Engineer: The target is a bacterial cupin domain-containing protein, possibly one domain of a longer chain, and the binder is a 92-residue miniprotein.

The target sequence is: MMVRVEFDAGAVGAVHAHPHTQVTYVESGEFDVIIDGVETRLGPGDSFFVAPNLDHGAVCRKAGVLIDVFSPVREDFLDQDAEELY

The starting binder is: SNNKIRIIKLLPSENVDGIVSYFQIIAEALKTPSLIIKSDTKLEDLGISEETKEELKKLYKEIGSEDEDDGDKAYAAIIELIKKYIKEIKKQ

Predicted complex (target, then binder):
Amino acid sequence: MMVRVEFDAGAVGAVHAHPHTQVTYVESGEFDVIIDGVETRLGPGDSFFVAPNLDHGAVCRKAGVLIDVFSPVREDFLDQDAEELY
Amino acid sequence: SNNKIRIIKLLPSENVDGIVSYFQIIAEALKTPSLIIKSDTKLEDLGISEETKEELKKLYKEIGSEDEDDGDKAYAAIIELIKKYIKEIKKQ
Repeated sequence: MMVRVEFDAGAVGAVHAHPHTQVTYVESGEFDVIIDGVETRLGPGDSFFVAPNLDHGAVCRKAGVLIDVFSPVREDFLDQDAEELY
Repeated sequence: SNNKIRIIKLLPSENVDGIVSYFQIIAEALKTPSLIIKSDTKLEDLGISEETKEELKKLYKEIGSEDEDDGDKAYAAIIELIKKYIKEIKKQ
């Protein structure tokens, strides 16, 4: 499953976890990415990976777009509001 | 402040699973539950075994990359595949 997500500057993707493996690619903007309590500043072209059930979140510093890739498909998400991604 | 997050597009396809598997193989080889990979990172700089590099090269071909400099720039090739899917989504 691939999801394209737009963030305004100051937007907060709350720290959460899920059983799906995730890769996130920064299409544009600037983000502080928090993984297992460790914060890293990412910009366009950067990526991160999180194993199942690892805490992660993001704070948008400059308005931009994240590409989230999940495996397996998040079928629970297809039946619900997509806002639960963040 | 504007605390707005909006989903623009969603592609519930399993044909992108190869992208996740690629990064997962790297994370397992490095014995870490997470990776931060900068845009200029090269496969040769990751400190993974030649056996793991060969596994990644095979997966790279299976996910349909056409980049001839495939094995030593597998991160860049995966990012080009993501960009290809982004262009496909934007056409809808």

What does the site look like?

Analyst: It is mostly strands. The binder's first strand pairs with target M2 to D8, and its second with target S47 to A51. Between them, its first and third helices cover a largely hydrophobic surface including target V23, Y25, F49 and V69. All structures and binding effects here are computed, and none is measured.

Engineer: Estimate whether the binder swaps L10F/V20I/L35F improve, impair or maintain binding.

Analyst: They likely maintain it, by prediction, so the starting design stays. In the first strand, F10 adds target M1 and F77 to its contact with V3. In the first helix, I20 extends to target Q22 and V23, while second-strand F35 meets target F49 as leucine does. The extra contact brings no clear gain.

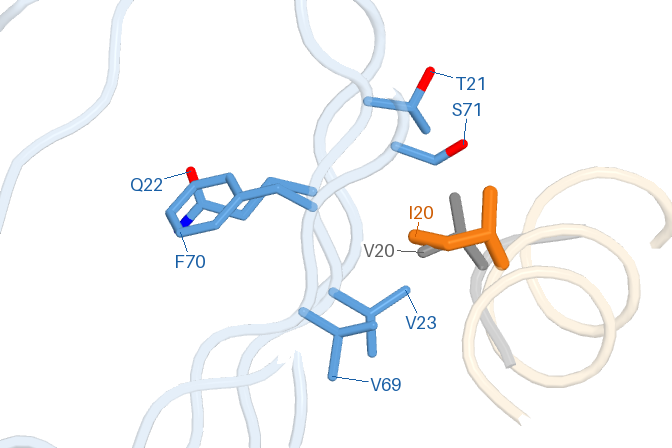
V20I is shown with target T21, Q22, V23, V69 and S71, with the old side chain gray, the new one orange and target residues blue. Throughout, dashed lines are the polar contacts of just the one model drawn; the text counts only contacts that most of the models share.

Engineer: Does the I5A/L11Y variant retain, exceed or fall short of the starting design's binding?

Analyst: It is predicted to retain it, and neither swap is kept. The smaller A5 loses target A11 but still touches F7 and Y86. Y11 preserves the backbone hydrogen bond to target M2, so the strand pairing appears to tolerate both.

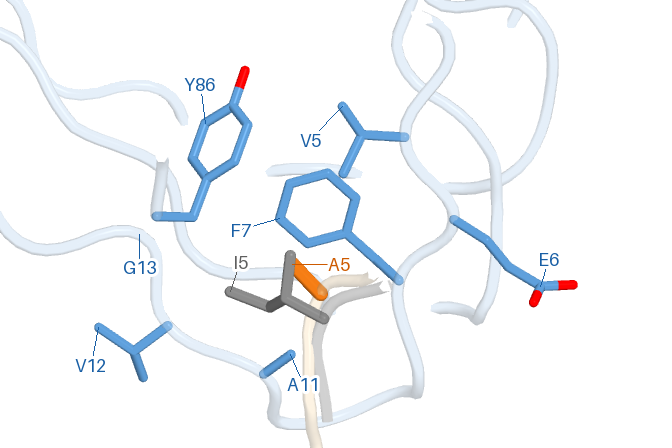
I5A is shown with target F7, A11 and Y86.

Engineer: Would N3F/I5W/S34L bind more weakly or more strongly?

Analyst: More weakly, the prediction says. F3 and W5 find hydrophobic partners, including target V5 and A82, and L34 settles against target I35 and L54. But the first strand slips: binder K4 pairs with target E6 instead of D8, and binder R6 with target R4 instead of E6. The bulky rings may force that shift.

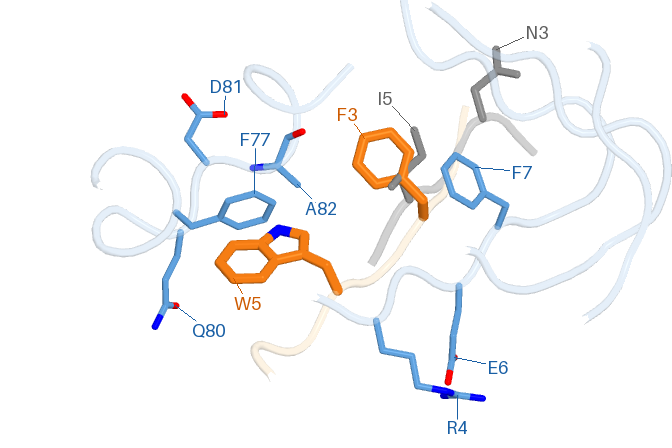
I5W and N3F are shown with target F7, F77 and A82, with the old binder laid onto the new pose.

Engineer: Is D17E/I82K/K83Y expected to enhance or reduce affinity?

Analyst: It is expected to do neither, so it is set aside. E17 keeps the aspartate's hydrogen bond to target S71. In the third helix, K82 loses target M2 but still lies against Y25, plausibly through its aliphatic stem. Y83 finds no lasting partner.

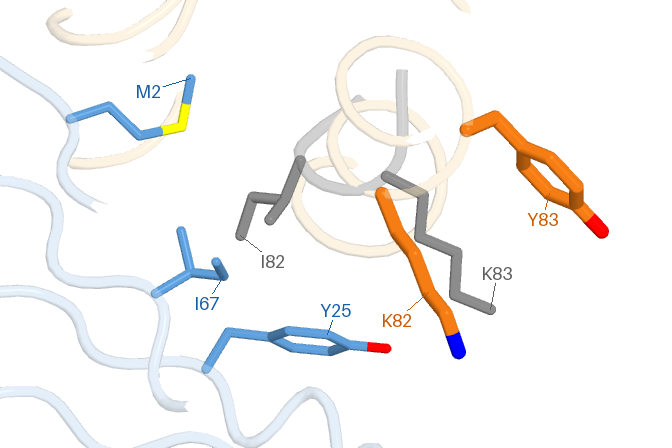
I82K and K83Y are shown with target M2, Y25 and I67.

Engineer: What is the estimate for V16F/F23Y, both in the first helix?

Analyst: It likely improves predicted binding and becomes the best design so far. F16 stays against target M1 and M2 while giving up V69. Y23 keeps the ring's contacts with target V23, S47 and F49, and its hydroxyl adds a hydrogen bond to S47. That bond is a plausible contributor, but the swaps arrive together, so neither earns sole credit.

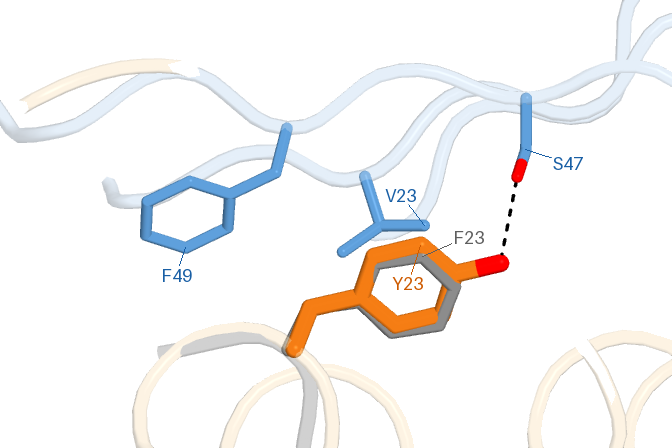
F23Y is shown with target V23, S47 and F49.

Engineer: With those carried forward, how does S1W/N2V/D17G compare?

Analyst: It is predicted to fall short. Binder positions 1 and 2 have little to do with the target before or after. G17 loses the hydrogen bond to target S71, and glycine also tends to destabilize helices. Either could explain the drop.

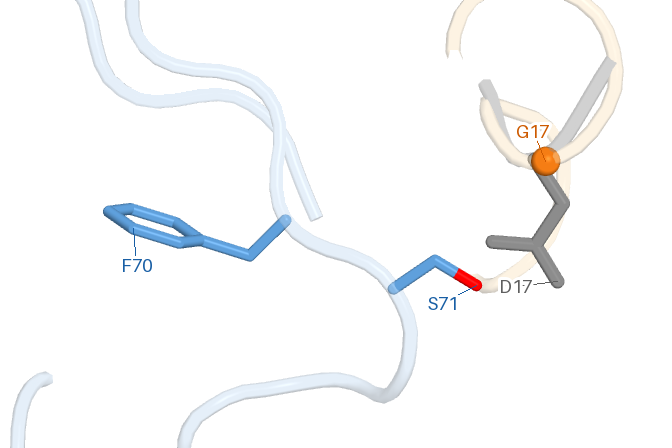
D17G is shown with target F70 and S71.

Engineer: Would L11P/I19L bind more weakly or more strongly?

Analyst: More weakly, going by the model. In the first helix, L19 adds target V69 to its contact with V23. But P11 loses both the packing and the backbone hydrogen bond with target M2. Proline has no amide hydrogen to donate, so disrupted strand pairing is the likelier cause.

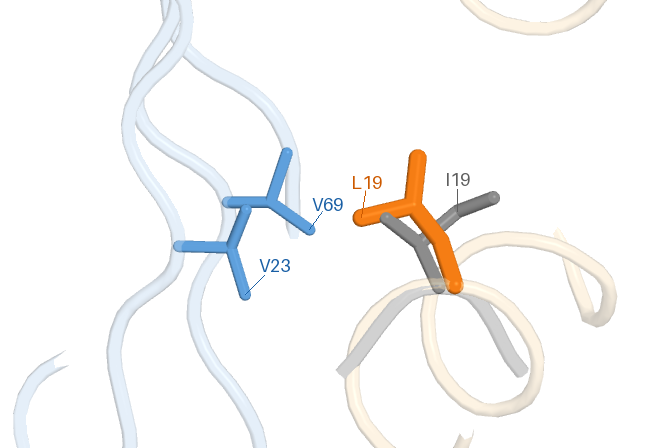
I19L is shown with target V23 and V69.

Engineer: Is L11P/I36V expected to enhance or reduce affinity?

Analyst: It is expected to reduce it sharply. P11 again lets go of target M2. Binder L10 takes over that pairing, but binder K9 loses its backbone bond to target R4. On the second strand, the shorter V36 only grazes target T40 and L42, where isoleucine sits snugly. Both strands appear to loosen.

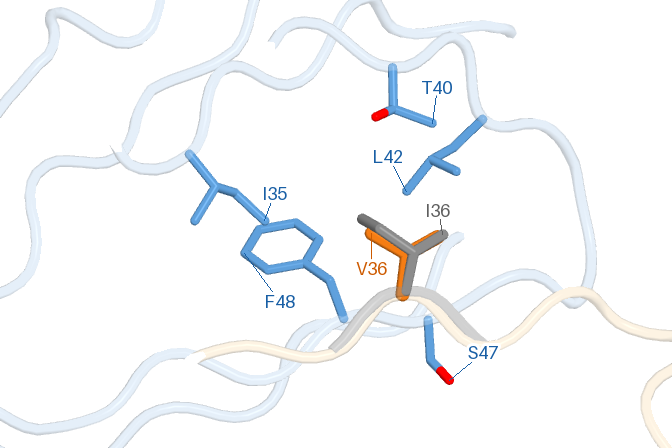
I36V is shown with target I35, T40, L42, S47 and F48.

Engineer: Estimate the effect of L11I/P33E/I36V.

Analyst: It likely maintains predicted binding and is not adopted. I11 keeps the backbone bond to target M2. Loop residue E33 keeps its own to target A51, shifting side-chain contact from L54 to A51. V36 holds target T40 but loses L42. Valine is tolerated here, which points toward proline as the previous variant's main problem.

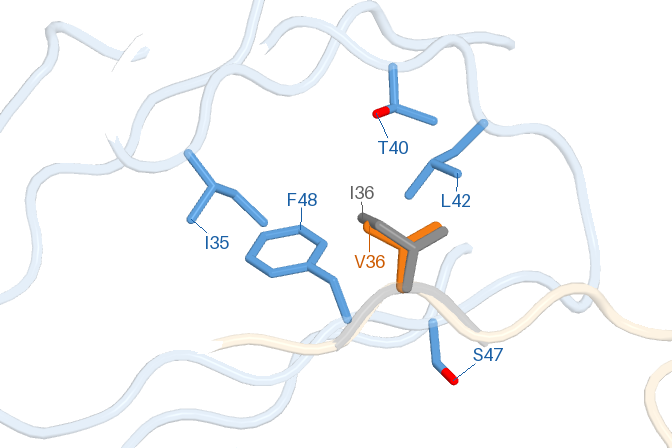
I36V is shown with target I35, T40, L42, S47 and F48.

Engineer: Does R6L/I79Q/I82K retain, exceed or fall short of the best design so far?

Analyst: It falls far short in the prediction. L6 keeps its backbone pairing but cannot form arginine's salt bridges to target E6 and D8. In the third helix, Q79 and K82 both leave target Y25, and position 82 also loses target I67. I82K is tolerated in an earlier combination, so the cost may lie in the other swaps or in the accumulated losses.

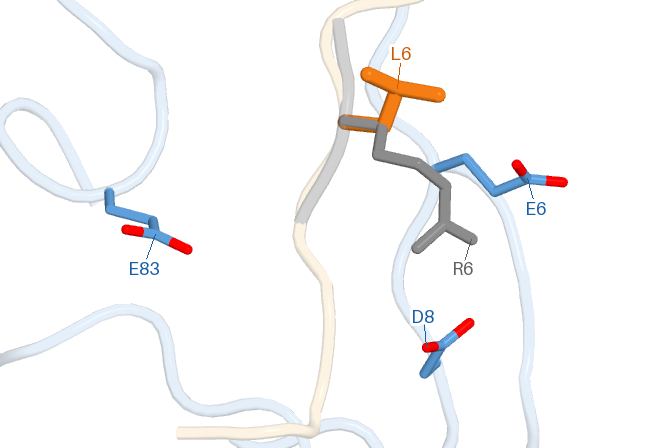
R6L is shown with target E6, D8 and E83.

Engineer: Would K9Q/L11I/Q24E bind more weakly or more strongly?

Analyst: Probably neither; it is modelled as roughly equal and is not kept. Q9 adds a hydrogen bond to target R4, I11 stays paired with target M2, and E24 gains a hydrogen bond to target T21 while still touching F49. The new bonds may only repay the cost of displacing water.

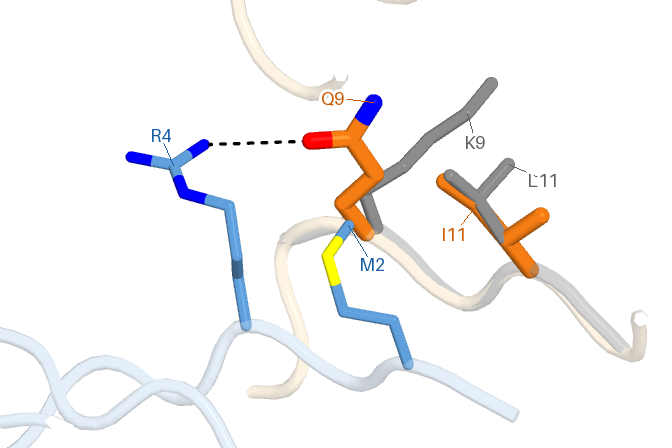
K9Q and L11I are shown with target M2 and R4.

Engineer: Is I79V/Y85R, in the third helix, expected to enhance or reduce affinity?

Analyst: Neither is expected, so the best design so far stands. V79 loses target Y25, as does its binder neighbour I78. R85 merely brushes target G45, replacing a tyrosine with no stable contact. This part of the packing against Y25 seems dispensable.

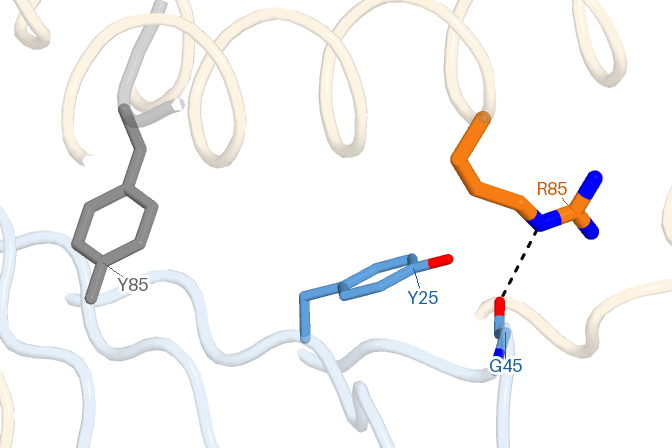
Y85R is shown with target Y25 and G45, with the old binder laid onto the new pose.

Engineer: What is the estimate for L35F/Y75N/I86R?

Analyst: It likely improves predicted binding and becomes the best design so far. In the third helix, Y75 has no steady partner by this stage, whereas the compact, polar N75 hydrogen-bonds to target S47 and the backbone of G45. F35 preserves the pairing and packing with target F49. Position 86 stays clear of the target, though binder I89 now reaches target M2 and R4. The asparagine is an appealing explanation, but no variant isolates it.

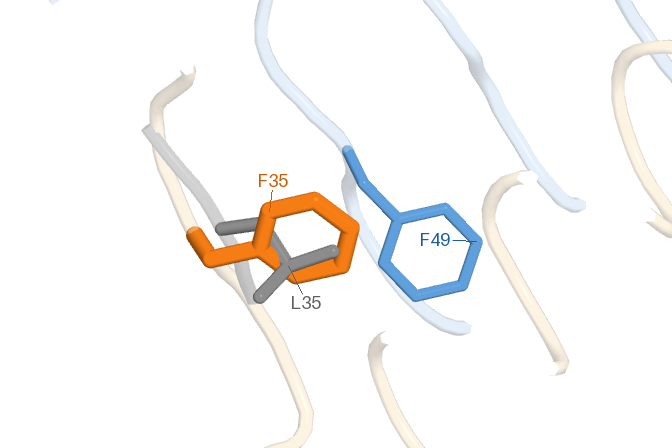
L35F is shown with target F49.

Engineer: Building on that design, how does F16L/L81A compare?

Analyst: It is predicted to fall short. L16 still touches target M1 and M2 and adds V69, but third-helix A81 nearly loses M2. Binder S13 also loses its backbone bond to target M1. Smaller side chains may support this end of the target strand less well.

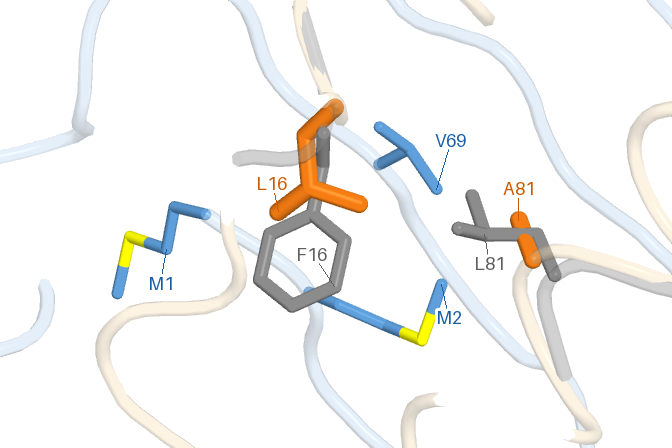
F16L and L81A are shown with target M1, M2 and V69.

Engineer: Would I8S/S34G/I36V bind more weakly or more strongly?

Analyst: Probably neither; the prediction is about level, and the swaps are left behind. S8 keeps its backbone pairing with target R4 and trades packing against it for hydrogen bonding. Position 34 is marginal to the interface either way, and V36 retains target T40 and L42.

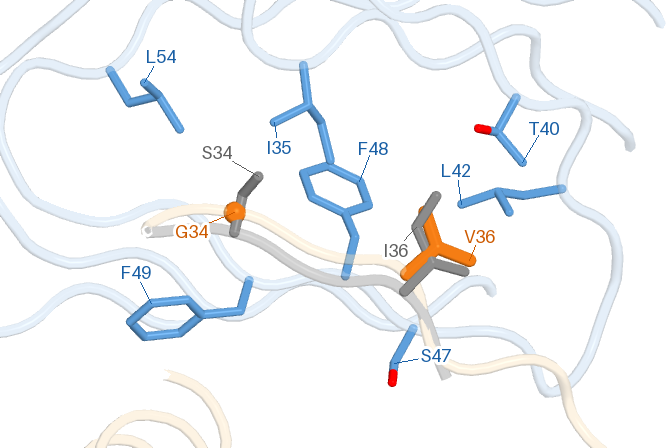
I36V and S34G are shown with target I35, T40, L42, F49 and L54.

Engineer: Is L11P/S34G/I79R expected to enhance or reduce affinity?

Analyst: It is expected to reduce it. P11 again loses the backbone bond to target M2, and binder K9 loses its pairing with target R4. G34 changes little, while R79 only skims target Y25, which isoleucine rests against. Proline is the common suspect, though R79 may contribute.

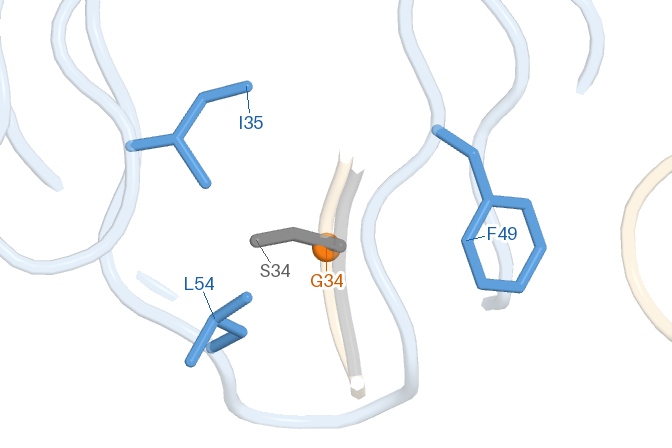
S34G is shown with target I35, F49 and L54.

Engineer: Estimate the effect of F16E/Q24Y.

Analyst: It likely impairs predicted binding. E16 hydrogen-bonds to the backbone of target M1 and M2, but puts a charge among hydrophobic side chains, and binder S13 loses its bond to M1. Y24 adds target T21 to its contact with F49. As with leucine at 16, losing the ring may cost more than the new contacts return.

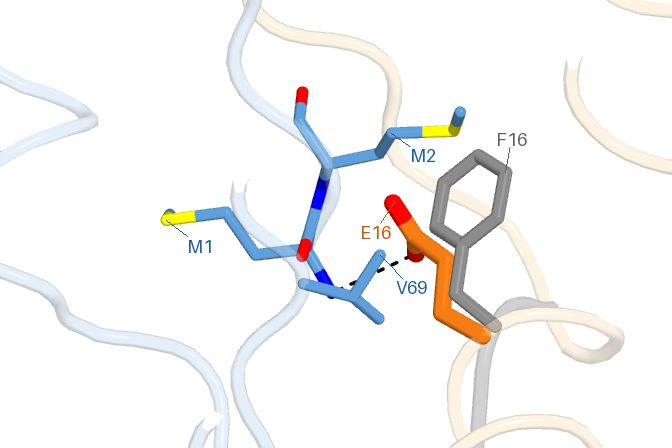
F16E is shown with target M1, M2 and V69.

Engineer: Does K9I/Q24E/S34G retain, exceed or fall short of the best design so far?

Analyst: It is predicted to retain that binding, and is not adopted. I9 loses the backbone bond to target R4 but takes over target M1 and F77 from binder L10, which now pairs with target M2. The rearrangement seems to compensate. E24 still touches target F49, and G34 remains peripheral.

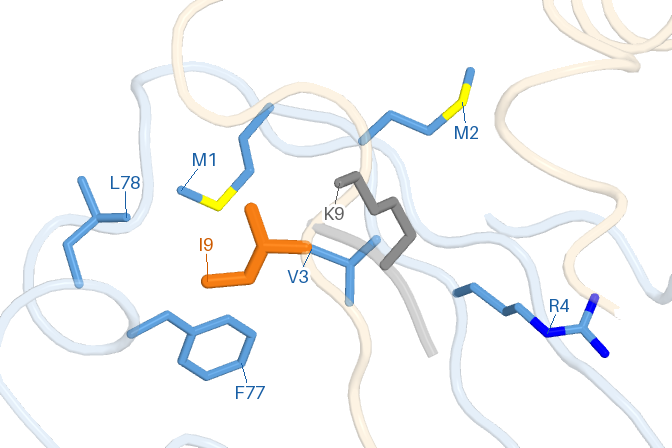
K9I is shown with target M1, M2, R4 and F77.

Engineer: Would R6V/I7S bind more weakly or more strongly?

Analyst: More weakly, by prediction. V6 loses the salt bridges to target E6 and D8 as well as its backbone pairing. S7 gives up isoleucine's contacts with target V3, A82, E83 and Y86, and binder I8 unpairs from target R4. The strand seems to lose its charged and hydrophobic anchors together.

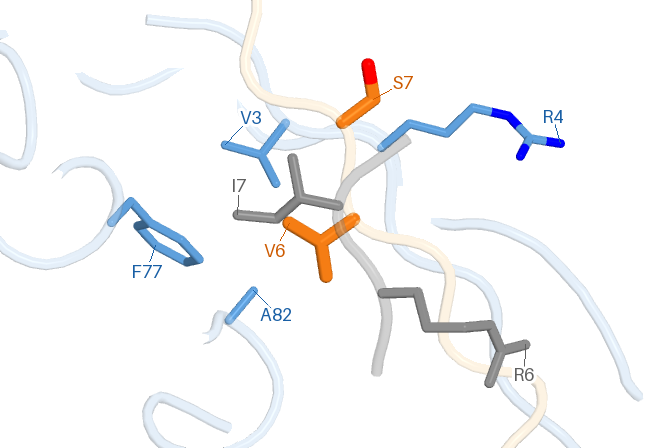
R6V and I7S are shown with target V3, R4, F77 and A82, with the old binder laid onto the new pose.

Engineer: Which design is best overall?

Analyst: The one carrying V16F/F23Y/L35F/Y75N/I86R. It is predicted to bind far better than the start, with a confidently modelled interface.

Its sequence is: SNNKIRIIKLLPSENFDGIVSYYQIIAEALKTPSFIIKSDTKLEDLGISEETKEELKKLYKEIGSEDEDDGDKANAAIIELIKKYRKEIKKQ

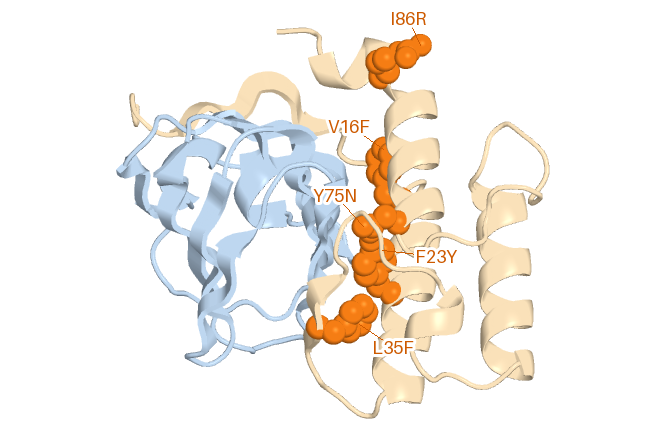
The whole final complex is shown with the target pale blue, the binder pale orange and the side chains that differ from the start as orange spheres.

Engineer: What does this target want from a binder?

Analyst: The predictions favor two well-paired strands, along target M1 to D8 and S47 to A51. On the first, they favor arginine at binder 6 facing target E6 and D8, a hydrophobic residue at 7, and an available backbone amide at 11, where leucine, isoleucine and tyrosine all fit. On the second, leucine or phenylalanine at 35 suits target F49, and isoleucine or valine serves at 36.

In the helices, they favor phenylalanine at 16 and leucine at 81 around target M2, an acidic side chain at 17 for target S71, and tyrosine at 23 with asparagine at 75 for target S47. These preferences are inferred from combined swaps.

The predictions argue most consistently against proline at 11, and against replacing R6 or F16. Bulky rings at 3 and 5 together, glycine at 17, and polar residues at both 79 and 82 also look risky. Extra contacts alone are a poor guide, especially when the strand pairing suffers.